# Side-chain edits in a minibinder against a UspA domain-containing protein

The starting design is a helical, 94-residue minibinder directed at a UspA domain-containing protein from Desulfobulbaceae. All structures and binding effects described here are computed, not measured.

Target sequence: MDDWQRFLIAMDKSETSRRAVRYVGNMARGLATKHIHLLHVYPEPPPDFYIKGGQLDRYQMLKDERAGLFLQDASIILEGMGINGRDISQQICMAEGKTISQTVLDIRKEGEFGTVVTGKRGVSKAEEFLFGSISNALARHARDFTAWIVG

Starting design: SADKLIVEFLAYFSALENGKPYEGGAEELRERLKEVVKESDDDNEFLKVFFSMSVEEQRKLFRDMKDDLDEDEYDDVMSEFGAQMINAIRKLDQ

Predicted starting complex, target first:
């Protein structure tokens, strides 16, 4: 399988993430061989988390549970478009000691994904400024892979 | 030291988030953090923009985010800001 047929979808619960999933499903359904990896990366807890009595295991459990719901929804979308479930994988992880975008790029390299896809939220400057970090990192580092930014 | 700078950053960040004045040398701290960001990983472009803003612009950014984002999204943004800055500061000790 060529690496471009290995799709990494970096997603969250947003509608643009769901649109990215549908876009990949349309493009990949005609391929005889393909793999679609659905990835959610969440950050470490906020700086005041532990002072407020937070516990890391509970934080991770909640994040994993919420991500599991929208990654499963994405898998269902892809299967409904004719993608075989054996061609779909899911991963949820916390960005530990790294940025979210660096974590995405590391997973891309380890999994040899030649096509990286993300939805882009850009309804306000604040959202564009902060949620655009993955798409900006993909644009800067897309040397050995192709990035799809779905608006 | 990196530990001292992290404590100062957290106090500054908390003051901004709560709309309170920072009671230290804010100008000196902002310039120090700006230099840390400039010398660090290239994936912190939004930190570079953030520390080029005035304090009032930074406060407005936080207010706008609270109005525009749900609580979970806002917490993730604050987490990512904090993590990126702390990671950049810690690289000074290497």
């Amino acid at each position: 399988m060529d690496d471009w047929q290995r799709f990494l979808i970096a997603m969250d619960k947003s509608e643009t993430s769901r649109r990215a999933v549908r876009y990949v499903g349309n493009m990949a359904r005609g391929l005889a061989t393909k793999h679609i990896h659905l990835l959610h990366v969440y950050p470490e807890p906020p700086p005041d988390f532990y002072i407020k009595g937070g516990q890391l295991d509970r934080y991770q459990m909640l994040k994993d549970e919420r991500a599991g719901l929208f990654l499963q929804d994405a898998s269902i979308i892809l299967e409904g478009m004719g993608i075989n479930g054996r061609d779909i994988s899911q991963q949820i992880c916390m960005a530990e000691g790294k940025t979210i975008s660096q974590t995405v790029l590391d997973i891309r390299k380890e999994g040899e994904f030649g096509t990286v896809v993300t939805g882009k939220r850009g309804v306000s400057k604040a959202e564009e400024f902060l949620f655009g970090s993955i798409s900006n990192a993909l644009a800067r580092h897309a040397r050995d892979f192709t990035a799809w930014i779905v608006g | 030291s990196a530990d001292k700078l992290i404590v100062e950053f957290l106090a500054y960040f908390s003051a901004l988030e709560n709309g309170k004045p920072y009671e230290g040398g804010a100008e000196e701290l902002r310039e120090r953090l700006k230099e840390v960001v400039k010398e660090s990983d290239d994936d912190n472009e939004f930190l570079k923009v953030f520390f080029s803003m005035s304090v009032e612009e930074q406060r407005k950014l936080f207010r706008d985010m609270k109005d525009d984002l749900d609580e979970d999204e806002y917490d993730d943004v604050m987490s990512e800001f904090g993590a990126q800055m702390i990671n950049a500061i810690r690289k000074l000790d290497q």

Binder helix 5 supplies much of the interface. Its Asp72, Glu73 and Asp76 form salt bridges among target Lys63, Arg66 and Arg121, while its Glu80 hydrogen-bonds to the backbone of target Ile100. Binder Phe46, Leu61, Val77 and Phe81 rest against target Phe129 or Leu130, and helix 1 meets target Pro47. Each variant is built on the best design so far, called the current lead, and compared with it.

## p.Asn87Val

Carrying p.Asn87Val, the modelled complex appears more stable than with the starting design. Binder Asn87, in helix 5, only grazes target Gly97 and Thr99, whereas valine packs against Lys98 and Thr99. A branched, nonpolar side chain probably suits the carbon-rich parts of this loop better than an amide. The variant becomes the current lead.

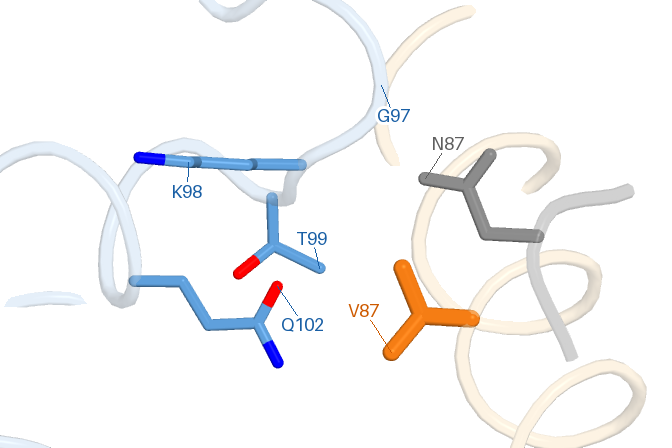
The p.Asn87Val site beside target Gly97, Lys98, Thr99 and Gln102, with the old side chain gray, the new one orange and target residues blue. These views use one predicted model apiece and draw its polar contacts as dashes; some don't hold up in repeat predictions, and the text doesn't count them.

## p.Asp75Asn

Variant p.Asp75Asn is predicted to preserve affinity. In binder helix 5, aspartate and its neutral counterpart both lie against target Pro46. The aspartate has no salt bridge to lose here, which may explain why its charge is dispensable. Asp75 stays.

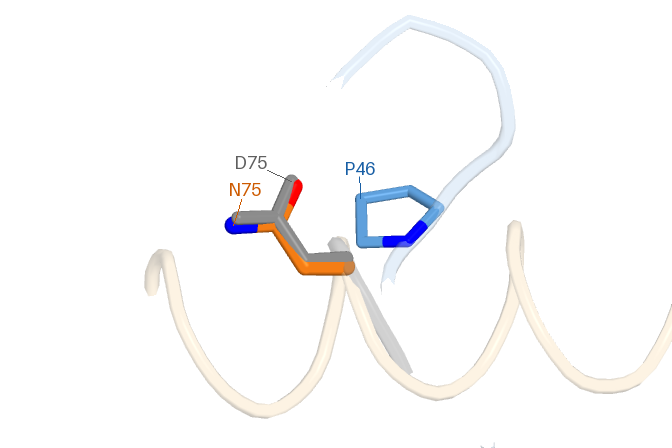
The p.Asp75Asn site beside target Pro46.

## p.Asp41Asn/p.Ser79Arg

Modelled against the target, p.Asp41Asn/p.Ser79Arg loses affinity. Binder loop position 41 makes no lasting contact in either form. In helix 5, Arg79 keeps the serine's packing on target Pro43 and adds Pro46, but gives up a hydrogen bond to the Glu44 backbone and brings positive charge near Lys63. Binder Phe13 also leaves target Pro47. Repulsion is a plausible cause, although the edits are not separated. Neither is kept.

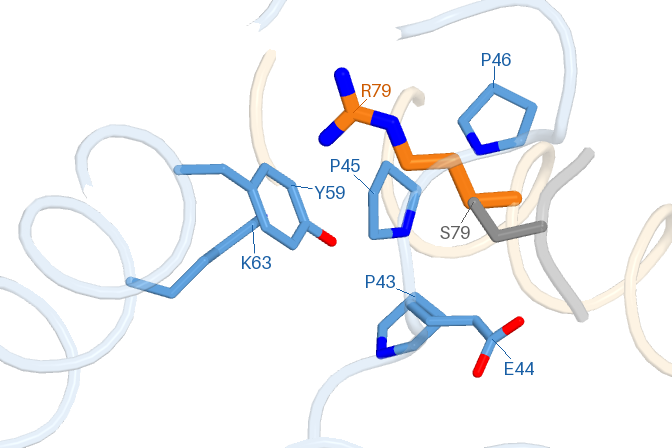
The p.Ser79Arg site with target Pro43 to Pro46, Tyr59 and Lys63.

## p.Ser79Gly/p.Gln84His

In the presence of p.Ser79Gly/p.Gln84His, predicted binding appears enhanced. Both positions lie in binder helix 5. Gly79 lacks the serine's hydrogen bond and only brushes target Pro43 to Pro46, while His84 packs on target Thr99 as glutamine did. Binder Met78 newly meets target Pro46, so removing a side chain may let the helix settle against this proline-rich loop. Neither edit can be credited alone, and both enter the current lead.

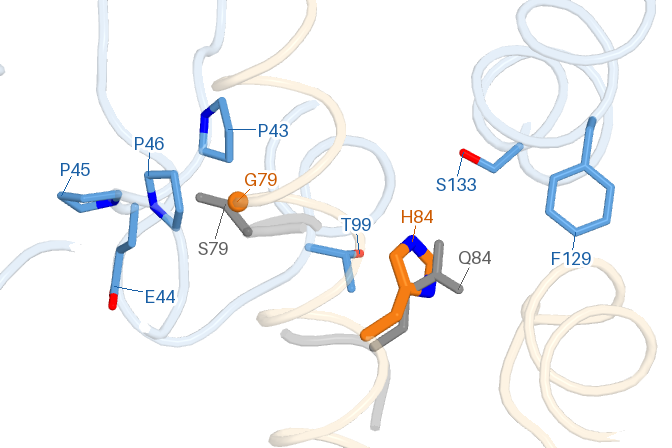
The p.Ser79Gly/p.Gln84His sites with target Pro43 to Pro46, Thr99, Phe129 and Ser133.

## p.Phe13Tyr/p.Phe46Asp/p.Glu80Leu

The p.Phe13Tyr/p.Phe46Asp/p.Glu80Leu variant shows far poorer predicted binding. In the current lead, Phe13 (helix 1) contacts target Pro47 and Asp48, Phe46 (helix 3) covers target Phe129 and Leu130, and Glu80 (helix 5) packs on target Thr99 and Ile100 and bonds to the latter's backbone.

The variant cannot be placed reliably on the target, so its contacts are unknown. Aspartate would put charge against a hydrophobic patch, leucine cannot make the glutamate's hydrogen bond, and tyrosine adds a hydroxyl to accommodate. Any of these could contribute, and all are discarded.

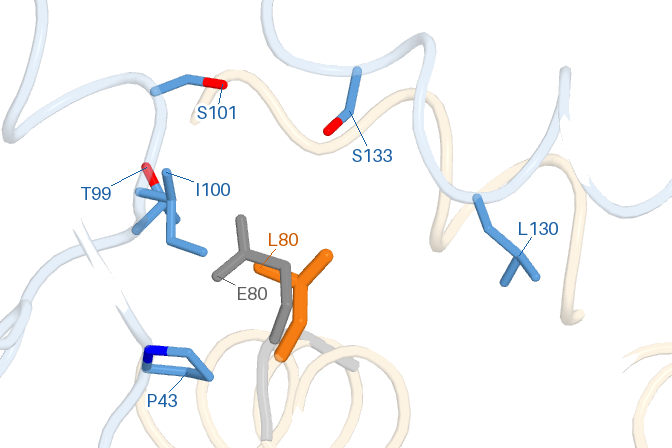
The p.Glu80Leu site with target Pro43, Thr99, Ile100, Ser101, Leu130 and Ser133.

## p.Val77Phe

Carrying p.Val77Phe, the complex is predicted to be about as stable as with the current lead. Binder Val77, in helix 5, touches target Leu130 and Phe131, while phenylalanine meets Ala126 and Phe129 instead. The ring seems to trade one hydrophobic contact area for another. The current lead is unchanged.

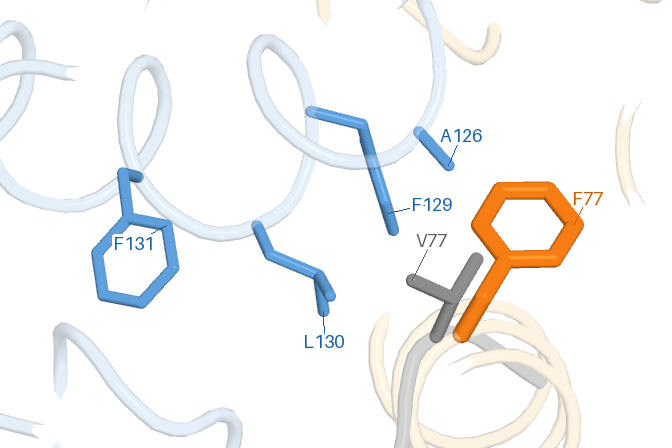
The p.Val77Phe site with target Ala126, Phe129, Leu130 and Phe131.

## p.Glu73Asp/p.Val77Phe/p.Phe81Met

Variant p.Glu73Asp/p.Val77Phe/p.Phe81Met is predicted to enhance affinity. Along binder helix 5, Asp73 retains the salt bridge to target Arg121 and packs on Phe131 rather than Lys13. Phe77 again shifts to target Ala126 and Phe129. Flexible Met81 reaches target Phe129, whereas Phe81 has no steady contact in the current lead. Binder Phe46 and Asp76 also gain packing on this target helix.

Since p.Val77Phe alone is neutral, the gain apparently needs at least one companion edit, perhaps to fit around the new ring. All three are carried forward.

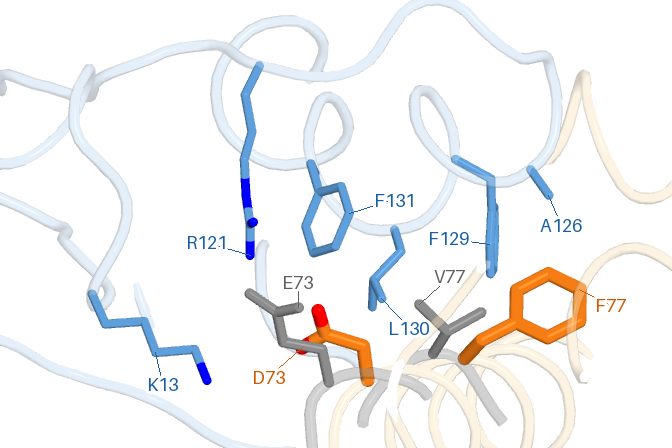
The p.Glu73Asp/p.Val77Phe sites with target Lys13, Arg121, Ala126 and Phe129 to Phe131.

## p.Met65Gln/p.Asp68Glu

Modelled against the target, p.Met65Gln/p.Asp68Glu leaves affinity essentially unchanged. In binder helix 4, Gln65 packs on target Ala126 just as methionine does. Asp68 has no steady partner, and the longer Glu68 approaches the like charge of target Glu127 without an evident net penalty. The pair is not adopted.

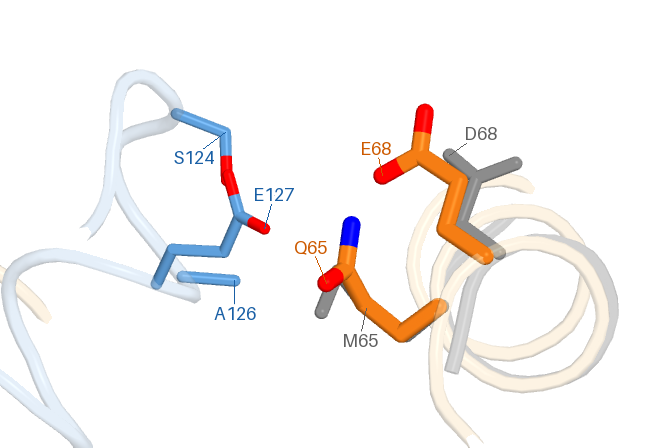
The p.Met65Gln/p.Asp68Glu sites with target Ser124, Ala126 and Glu127.

## p.Asp72Glu

In the presence of p.Asp72Glu, predicted binding appears unaffected. Either acid at this position in binder helix 5 bridges target Lys63 and Arg66, and glutamate adds packing on Arg66. Aspartate seemingly reaches these charges well enough, and it is retained.

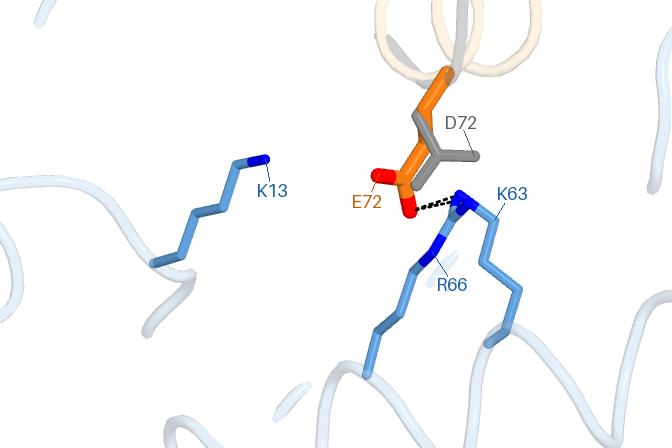
The p.Asp72Glu site with target Lys13, Lys63 and Arg66.

## p.Phe13Leu

The p.Phe13Leu variant shows about the same predicted binding. In binder helix 1, the smaller leucine only skims target Pro47, on which phenylalanine packs. Binder Phe46 also loses target Ala126, and binder Asp72 its bridge to target Lys63. The contacts do not explain why these losses are tolerated. Phe13 remains.

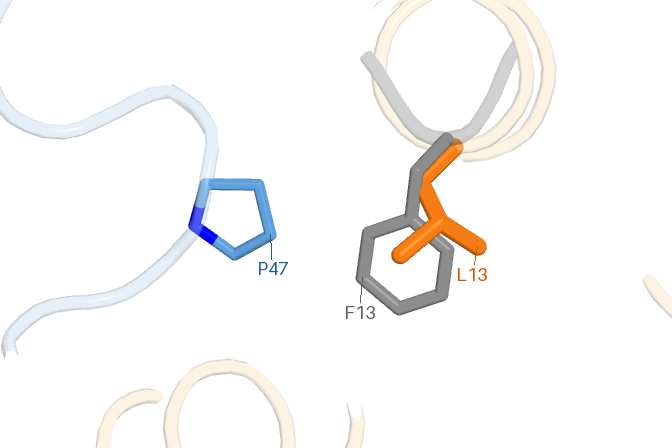
The p.Phe13Leu site beside target Pro47.

## p.Ser14Ala/p.Asp42Glu/p.Asp72Glu

Carrying p.Ser14Ala/p.Asp42Glu/p.Asp72Glu, the modelled complex appears as stable as with the current lead. Binder position 14, in helix 1, stays in marginal contact with target Asp48. Glu42 extends from a binder loop to bridge target Arg140, where aspartate has no steady contact. Glu72 keeps its bridges to target Lys63 and Arg66, adds Lys13 and packs on Arg66. Solvent exposure may limit the value of the extra ion pairs. None of the edits is kept.

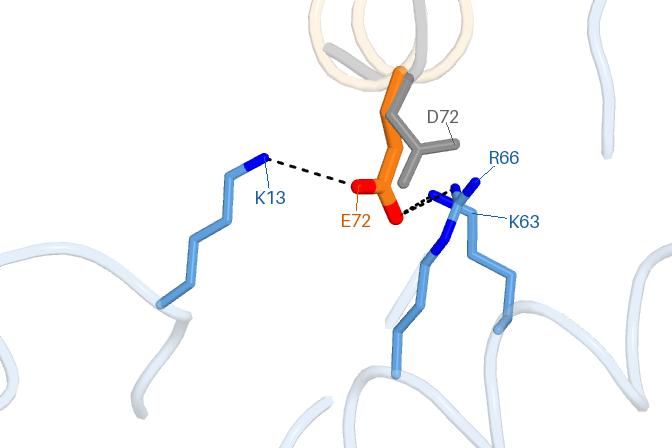
The p.Asp72Glu site with target Lys13, Lys63 and Arg66.

## p.Asp42Arg/p.Phe46Leu/p.Asp76Arg

Variant p.Asp42Arg/p.Phe46Leu/p.Asp76Arg is predicted to lower affinity sharply. Binder loop position 42 remains without a stable partner. In helix 3, Leu46 keeps target Phe129 but loses the ring's contacts with Lys125 and Ala126. In helix 5, Arg76 exchanges the aspartate's bridge to target Lys63 for one to Asp12, and packs on Ile100 and Phe131 instead of Leu130, still touching Pro43.

Binder Asp75 picks up target Lys63, but binder Phe77 and Glu80 lose target Phe129. Disrupted packing and positive charge on a face that meets basic residues are both plausible causes. The current lead stands.

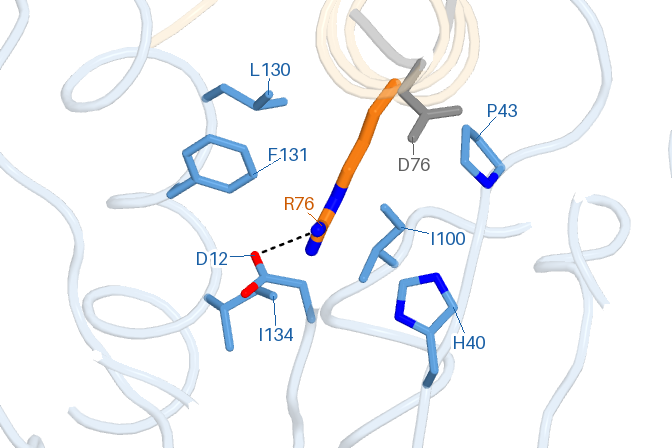
The p.Asp76Arg site with target Asp12, His40, Pro43, Ile100, Leu130, Phe131 and Ile134.

## p.Asp75Glu

Modelled against the target, p.Asp75Glu gains affinity. Binder Asp75, in helix 5, touches only target Pro46. Glutamate keeps that contact, packs on Tyr59 and forms a salt bridge with Lys63, suggesting that its extra methylene supplies useful reach. Binder Asp72 also gains a bridge to target Lys13 and a backbone hydrogen bond to Lys63, and binder Met65 meets target Glu127. Glu75 joins the current lead.

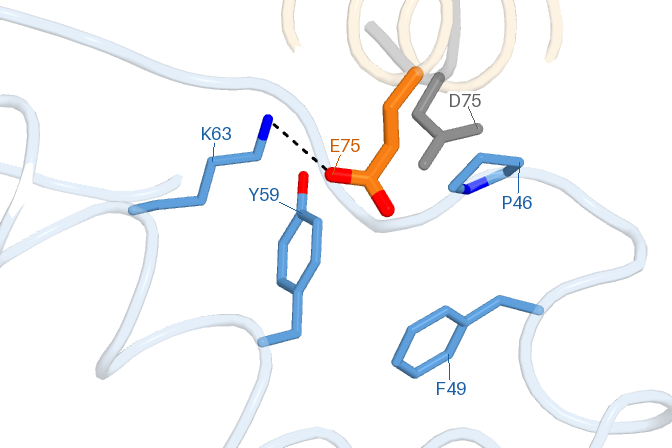
The p.Asp75Glu site with target Pro46, Phe49, Tyr59 and Lys63.

## p.Glu75Asn

In the presence of p.Glu75Asn, predicted binding appears diminished. The shorter, neutral binder residue retains target Pro46 but loses Tyr59 and the Lys63 bridge. Contacts from binder Met65, Leu69 and Asp72 to target Glu127, Phe131 and Lys13, respectively, also lapse. Together with the earlier equivalence of aspartate and asparagine, this suggests that charge helps here when it can reach a partner. Glu75 is retained.

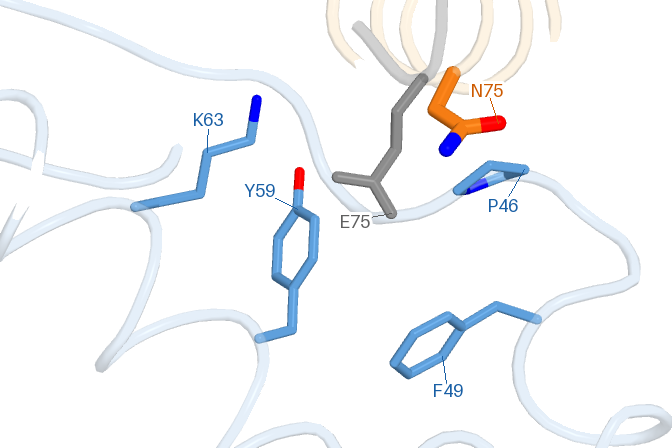
The p.Glu75Asn site with target Pro46, Phe49, Tyr59 and Lys63.

## p.Met78Val

The p.Met78Val variant shows unchanged predicted binding. Both side chains pack from binder helix 5 onto target Pro46, so a compact nonpolar group seems sufficient. A new hydrogen bond between binder Asn18 and target Lys52 brings no evident benefit. Met78 stays.

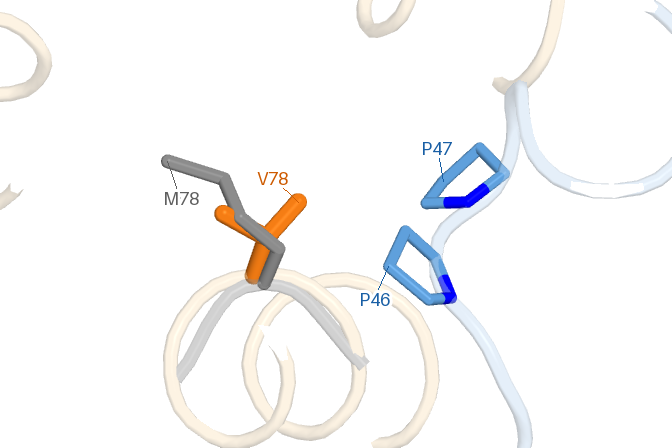
The p.Met78Val site with target Pro46 and Pro47.

## p.Ser14Ala

Carrying p.Ser14Ala, the complex is predicted to be as stable as with the current lead. Serine and alanine in binder helix 1 both make only glancing contact with target Asp48 and Ile51, so the hydroxyl probably contributes little. The edit is not taken up.

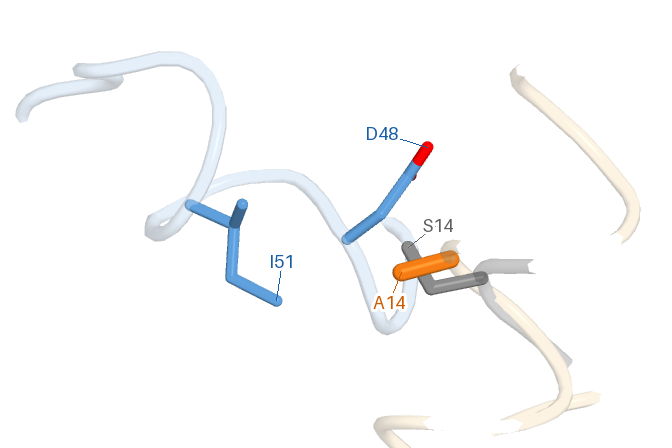
The p.Ser14Ala site with target Asp48 and Ile51.

## p.Phe13Leu/p.Lys48Leu/p.Glu75Asp

Variant p.Phe13Leu/p.Lys48Leu/p.Glu75Asp is predicted to lower affinity. Binder Leu13 still packs on target Pro47, and binder position 48, in helix 3, has no persistent contact in either form. Asp75 keeps target Pro46 but loses Tyr59 and Lys63, and the contacts that binder Met65 and Asp72 gained with Glu75 disappear. Shortening position 75 is the likeliest cause, since it reverses a gain seen in isolation. The edits are dropped.

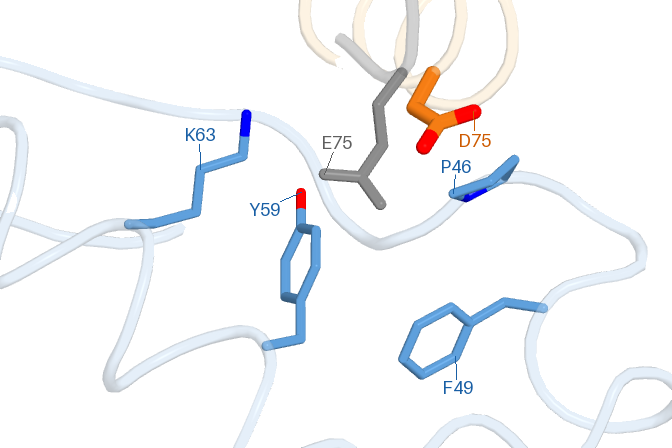
The p.Glu75Asp site with target Pro46, Phe49, Tyr59 and Lys63.

## Final design and target preferences

The best design carries p.Glu73Asp/p.Asp75Glu/p.Val77Phe/p.Ser79Gly/p.Phe81Met/p.Gln84His/p.Asn87Val, all in helix 5. It is predicted to bind far better than the starting design, with a confidently modelled interface.

Final design: SADKLIVEFLAYFSALENGKPYEGGAEELRERLKEVVKESDDDNEFLKVFFSMSVEEQRKLFRDMKDDLDEDDYEDFMGEMGAHMIVAIRKLDQ

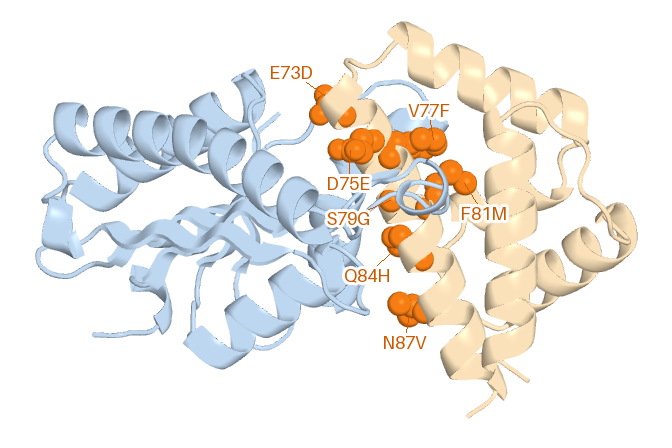
The final complex, with the target pale blue, the binder pale orange and side chains that differ from the start as orange spheres.

The predictions favor an acidic binder surface facing target Lys13, Lys63, Arg66 and Arg121. Aspartate serves at binder positions 72, 73 and 76, while position 75 does best with glutamate, long enough to reach target Tyr59 and Lys63. They also favor hydrophobic cover for target Ala126, Phe129 and Leu130, supplied by binder Phe46, Phe77 and Met81. Along target Lys98 to Ile100, the favored arrangement is nonpolar Val87, His84 and the hydrogen-bonding Glu80. Beside the target's proline-rich loop, Gly79 and a nonpolar residue at 78 fit well.

On evidence from combined edits, the predictions argue against arginine at binder positions 76 and 79, a smaller or charged residue at 46, and loss of the carboxylate at 80. The tested changes at binder positions 14, 65, 68 and 72 offer little predicted gain, even where they add salt bridges.